Engineer: The target is a bacterial HTH hxlR-type domain-containing protein.

Target sequence: MNVSITENIGENSKTRSVRRRAGRTGCSVEATLSVIGGVWKPVLLFHLLGGRLRFNALCRLTPNATQRMITLQLRELEADGIVARTVYPEVPPRVEYELTPLGHSLKPVLLSMRSWGADFQASLDESRVAAQPCEGAEPA

Starting minibinder: SDDEEDEEGVEEYLKQYKEIEKEIKKRGLYVEFELKKENGRWKVYLYAEDDDDMKGPPRYKISLKKFVRRMKEYLKNQ

All structures and binding effects discussed here are computed predictions rather than measurements.

The first candidate makes the binder replacements A48K and D50K. Is binding up, down or flat?

Analyst: Down, as predicted, so the starting design remains the reference, our best so far. Both loop positions become positively charged, but neither design has a reliably modelled complex, so contacts cannot explain the drop.

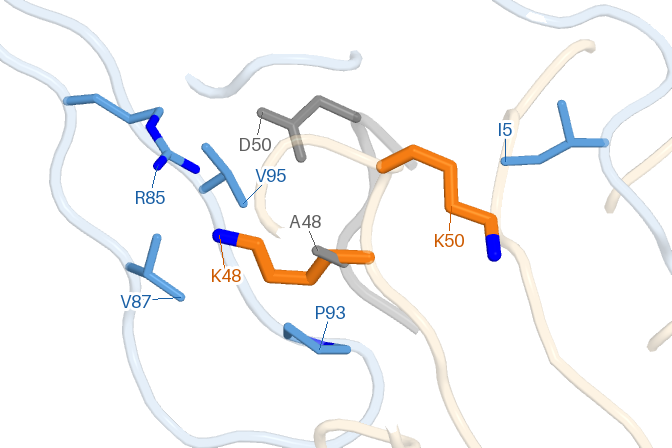
A48K and D50K near target I5, R85, V87, P93 and V95, with the old binder laid onto the new pose, old side chains gray, new ones orange and target residues blue. Here and below, any dashes link polar atoms that lie close in one sampled model; the description keeps to bonds found in a majority of the models.

Engineer: How does Y60L stack up against the reference?

Analyst: Ahead of it in predicted binding, so it becomes the reference. The binder now adopts a credible pose, with L60, in its third strand, against target P89, E90 and P93. A compact hydrophobic side chain probably fits this proline-rich loop better than a bulky ring.

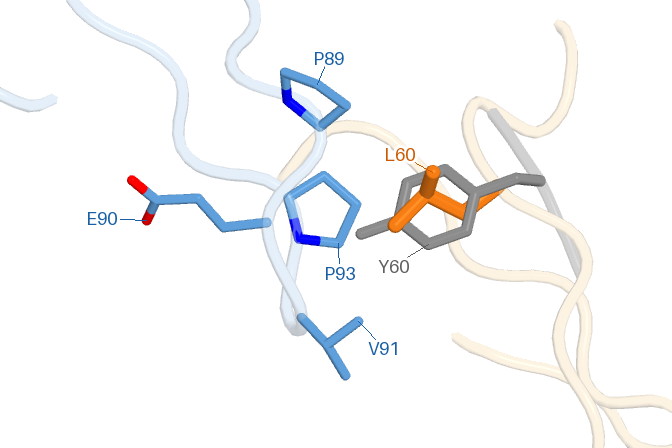
Y60L with target P89, E90, V91 and P93.

Engineer: Is Y30M enhancing, neutral or detrimental for affinity?

Analyst: Neutral in the predictions, and the reference keeps Y30. This loop tyrosine touches target N56, C59 and Q67. Methionine retains N56 and C59, suggesting that the ring is dispensable.

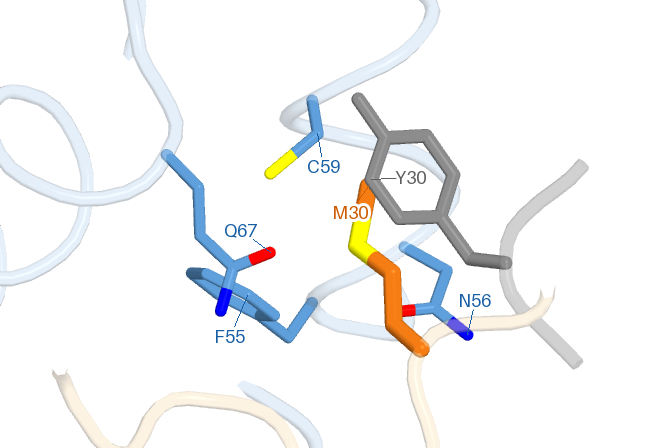
Y30M with target F55, N56, C59 and Q67.

Engineer: Would E49V make binding worse or better?

Analyst: Worse, by prediction, so E49 stays. This loop glutamate forms a salt bridge with target R54 and hydrogen bonds with target N56 and the V95 backbone. Valine still rests against target F55 and V95, but its side chain cannot make those polar links. Nearby binder aspartates find new partners, apparently without making up the loss.

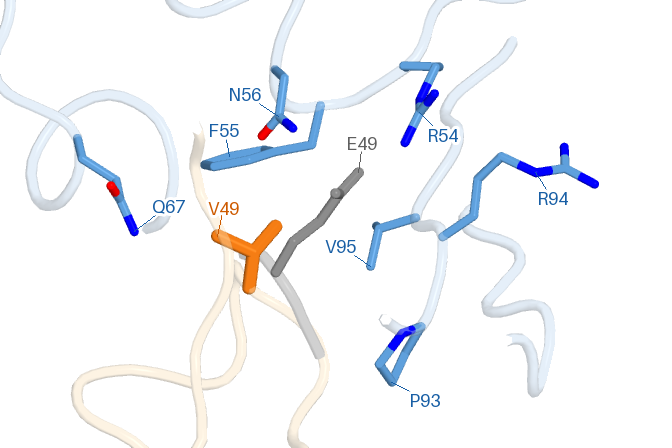
E49V with target R54, F55, N56, Q67, P93, R94 and V95.

Engineer: Do Y30F and L60F together reduce affinity?

Analyst: Yes, computed affinity seems to decrease, and neither is kept. The pose shifts: binder F30 holds target Q67 but loses N56 and C59, while binder F60 holds target P89 and P93 but loses E90. A ring at binder position 60 may again fit poorly, though either replacement could be responsible.

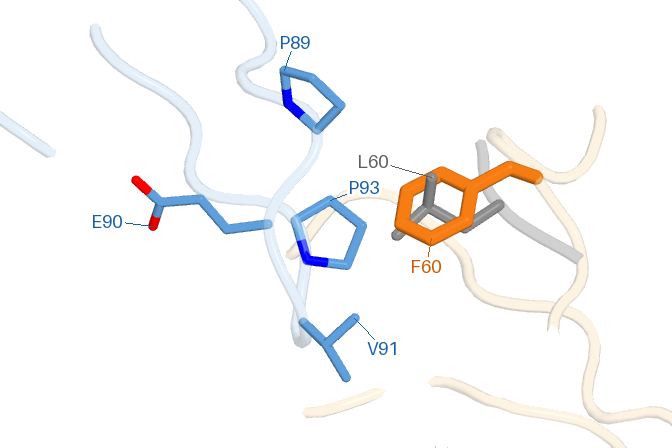
L60F with target P89, E90, V91 and P93, the old binder laid onto the new pose.

Engineer: Before I put D50P on the order sheet, does it hurt binding?

Analyst: Yes, binding is expected to suffer, so D50 stays. From its loop, it forms salt bridges with target R75 and R85 and a hydrogen bond with Y97. Proline merely touches target F55 and Q67. Binder E49 takes over those arginines but abandons target R54, which suggests that both acids are needed to cover this basic surface.

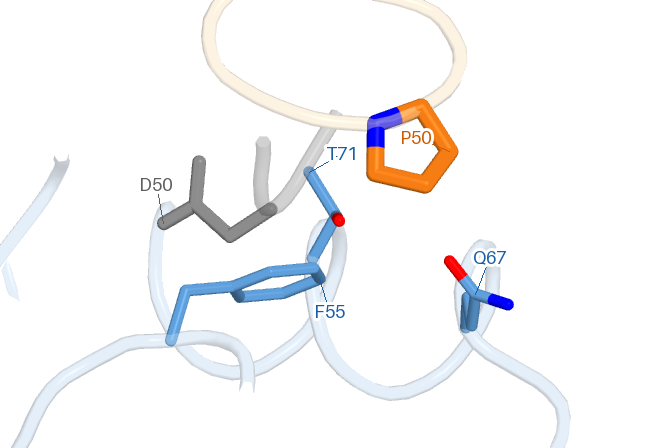
D50P with target F55, Q67 and T71, the old binder laid onto the new pose.

Engineer: Up, down or flat after W42L?

Analyst: Predicted binding is flat, and the reference is unchanged. Neither residue at this second-strand position makes lasting contact with the target, which probably explains the indifference.

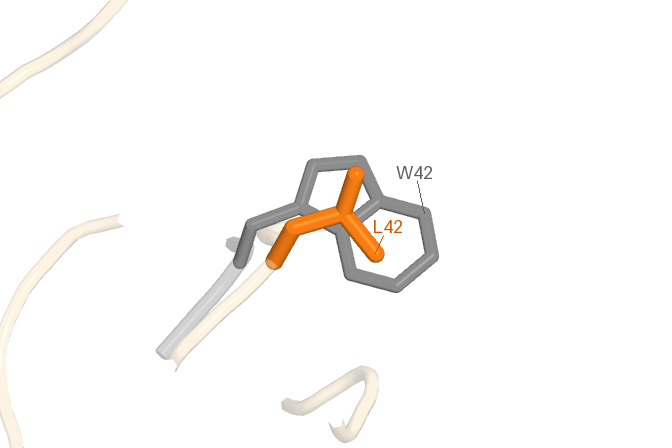
W42L, with no target residue near enough to draw.

Engineer: How does the candidate with A48L and R70E compare with the reference?

Analyst: It falls behind in modelled binding, and both are dropped. Loop residue A48 only grazes the target, whereas leucine lies against target V87, P93 and V95. Position 70, in the binder's second helix, touches target V91 either way. However, binder E49 loses target R94, and binder D50 loses a backbone hydrogen bond to target T71. Leucine may disturb its acidic neighbours, but the charge reversal could also matter.

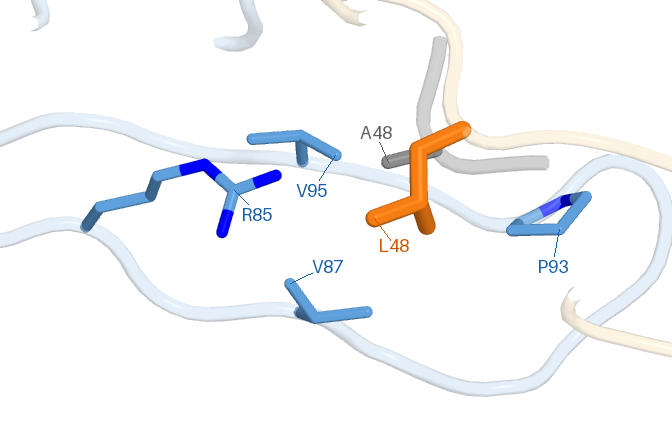
A48L with target R85, V87, P93 and V95.

Engineer: Would you class L46I as enhancing, neutral or detrimental?

Analyst: Detrimental to predicted affinity, so L46 stays. From the binder's second strand, leucine reaches target P92 and P93, while isoleucine reaches only P93. Both are hydrophobic, so branching nearer the backbone may be the poorer shape here.

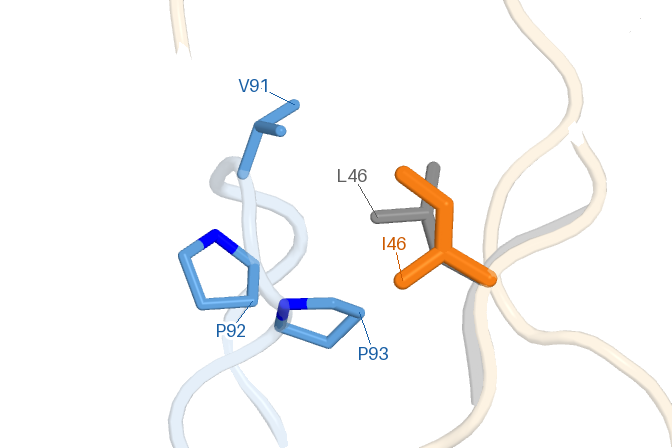
L46I with target V91, P92 and P93.

Engineer: Hypothetically, would L46P make binding worse or better?

Analyst: Far worse in the predictions, and it is discarded. Where leucine met target P92 and P93, there is now no dependable pose to inspect. Proline lacks a backbone hydrogen-bond donor and plausibly disrupts the strand.

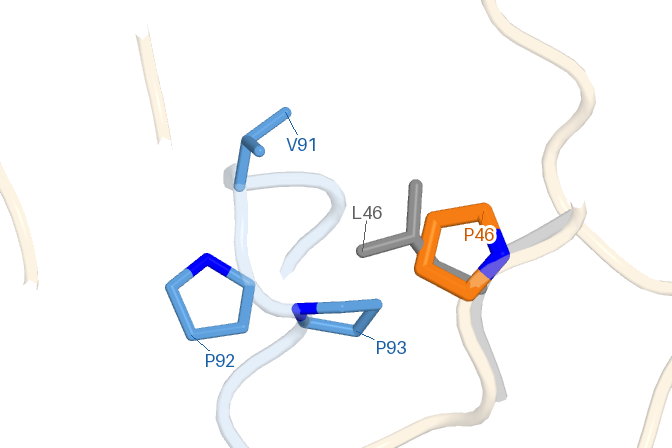
L46P laid onto the earlier design's pose, with target V91, P92 and P93.

Engineer: Does combining Y30H and R59E reduce affinity?

Analyst: No, predicted affinity seems to increase, making this the reference. Binder H30 gives up target N56 and C59 but gains a hydrogen bond to Q67. In the binder's third strand, E59 preserves arginine's contacts with target V87 and P93 while removing a positive charge near target R85. Less repulsion may help, but neither replacement is isolated.

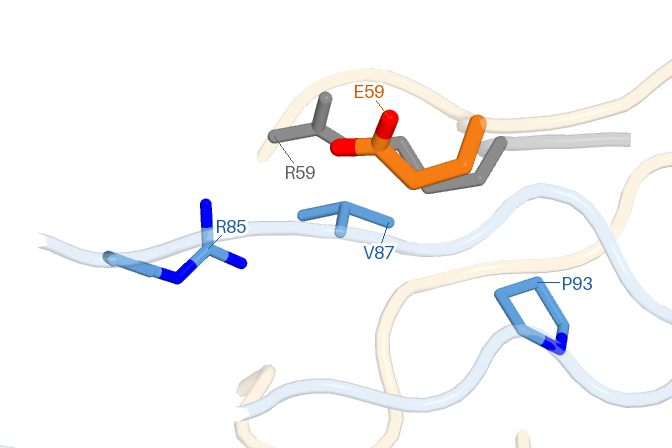
R59E with target R85, V87 and P93.

Engineer: Before I order H30M with E59V, does that pair hurt binding?

Analyst: No, it is predicted to help, and both enter the reference. Binder M30 trades the hydrogen bond for packing across target F55, N56 and Q67. Binder V59 adds target P89 to V87 and P93, although binder L60 loses P93. Broader nonpolar contact is a reasonable explanation, with the credit going to the pair.

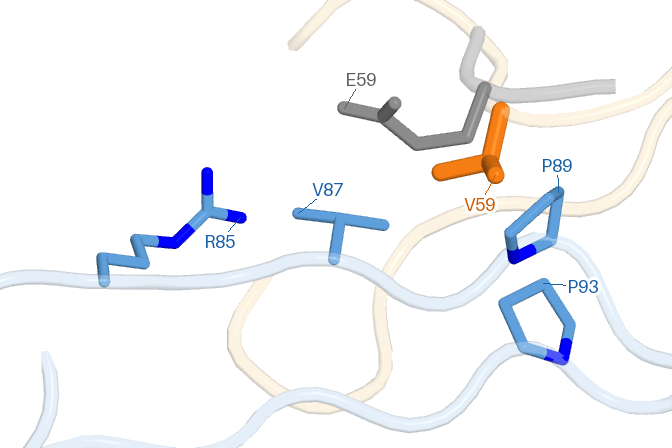
E59V with target R85, V87, P89 and P93.

Engineer: Is binding up, down or flat with E49R?

Analyst: Sharply down, as modelled, so E49 remains. Its salt bridge to target R54 gives way to neighbouring positive charges, and its hydrogen bond to the target V95 backbone disappears. Together with the valine result, this suggests that the site needs an acid.

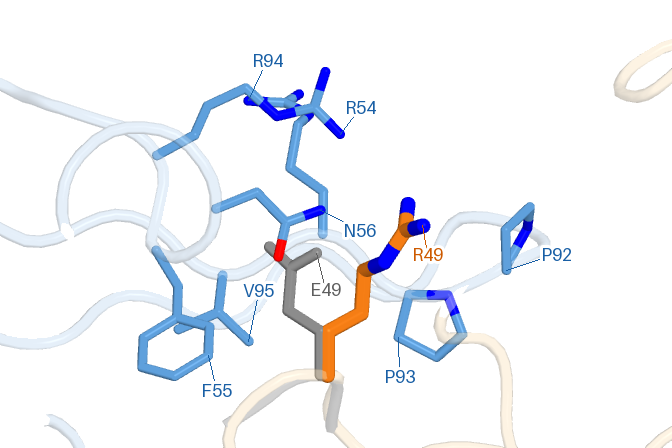
E49R with target R54, F55, N56, P92, P93, R94 and V95.

Engineer: Where does A48D with D52P stand against the reference?

Analyst: Far behind in computed binding, and neither carries forward. Binder D48 gains a salt bridge to target R85, which alanine only brushed. But the binder loop loses the salt bridge from D52 to target R68, and proline scarcely reaches target Q67 and T71. Binder D53 picks up that arginine, so contacts alone explain the large drop poorly. Loop strain or crowded acids might contribute.

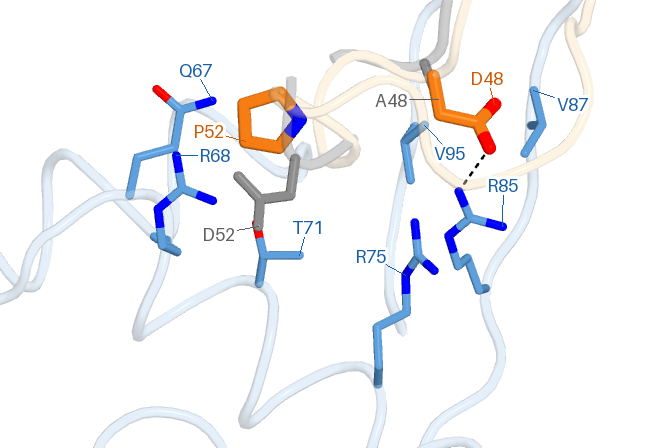
A48D and D52P with target Q67, R68, T71, R75, R85, V87 and V95.

Engineer: Is E32Y enhancing, neutral or detrimental?

Analyst: Enhancing for predicted affinity, and it joins the reference. Glutamate in the binder's first strand has no stable target partner, whereas tyrosine forms a hydrogen bond with target Q67. Its longer reach may outweigh the loss of backbone hydrogen bonds at binder E49 and D50 and of packing at D52.

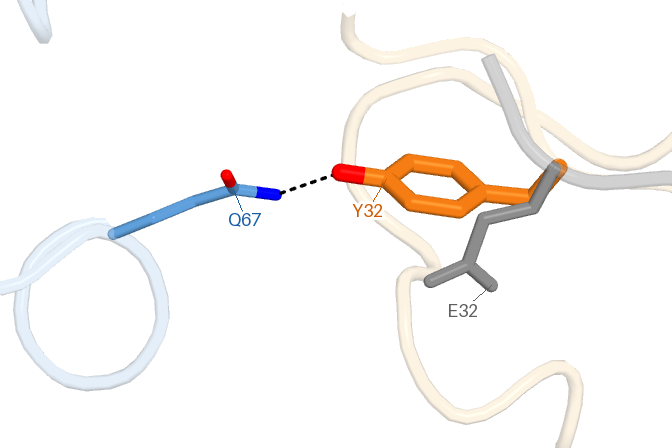
E32Y with target Q67.

Engineer: Would L46M make binding worse or better?

Analyst: Neither, according to the predictions, so L46 stays. In this reference leucine touches only target P93, while methionine spans V91, P92 and P93. The added contact brings no clear gain, perhaps because holding a flexible side chain in place has a cost.

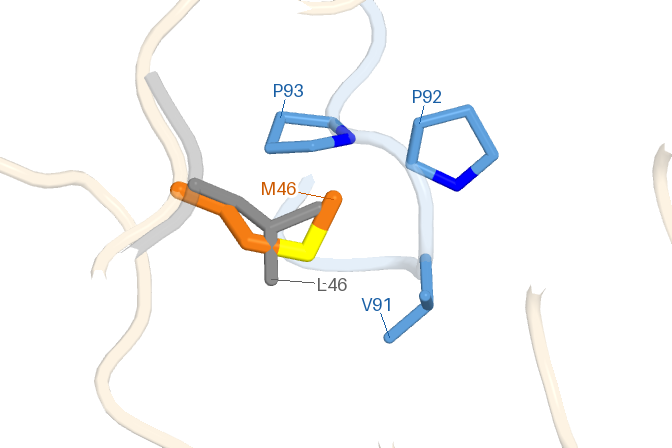
L46M with target V91, P92 and P93.

Engineer: Which design is best overall?

Analyst: The one carrying Y30M, E32Y, R59V and Y60L, which ranks far above the start in predicted binding.

Its sequence: SDDEEDEEGVEEYLKQYKEIEKEIKKRGLMVYFELKKENGRWKVYLYAEDDDDMKGPPVLKISLKKFVRRMKEYLKNQ

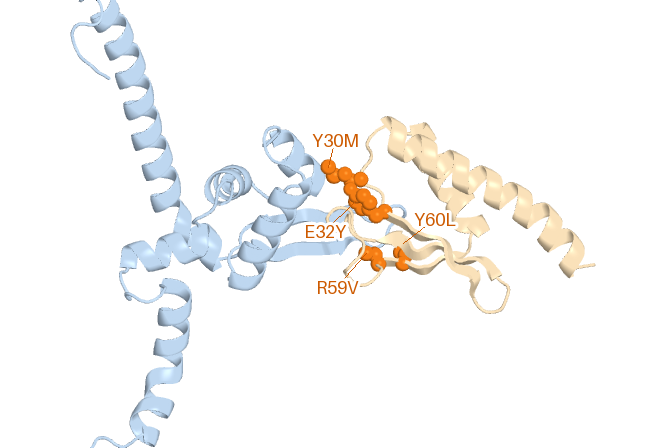
The final complex, with the target pale blue, the binder pale orange and side chains that differ from the start as orange spheres.

Engineer: What does this target want from a binder?

Analyst: The predictions favor an acidic loop beside a hydrophobic patch. Binder E49 pairs with target R54, and binder D50 with target R75 and R85. Binder L46, V59 and L60 put aliphatic side chains against the target stretch from V87 to P93, supported by binder V31, I62, R70, M71 and Y74. Binder M30 supplies packing around target F55 and Q67, though tyrosine does about as well in an earlier design, and binder Y32 offers Q67 a hydrogen bond.

They disfavor removing the acids at binder positions 49 and 50, isoleucine or especially proline at 46, and probably aromatic rings at 60. Larger residues at 48, proline at 52 and a positive charge at 59 also look best avoided, although that evidence comes only from paired replacements.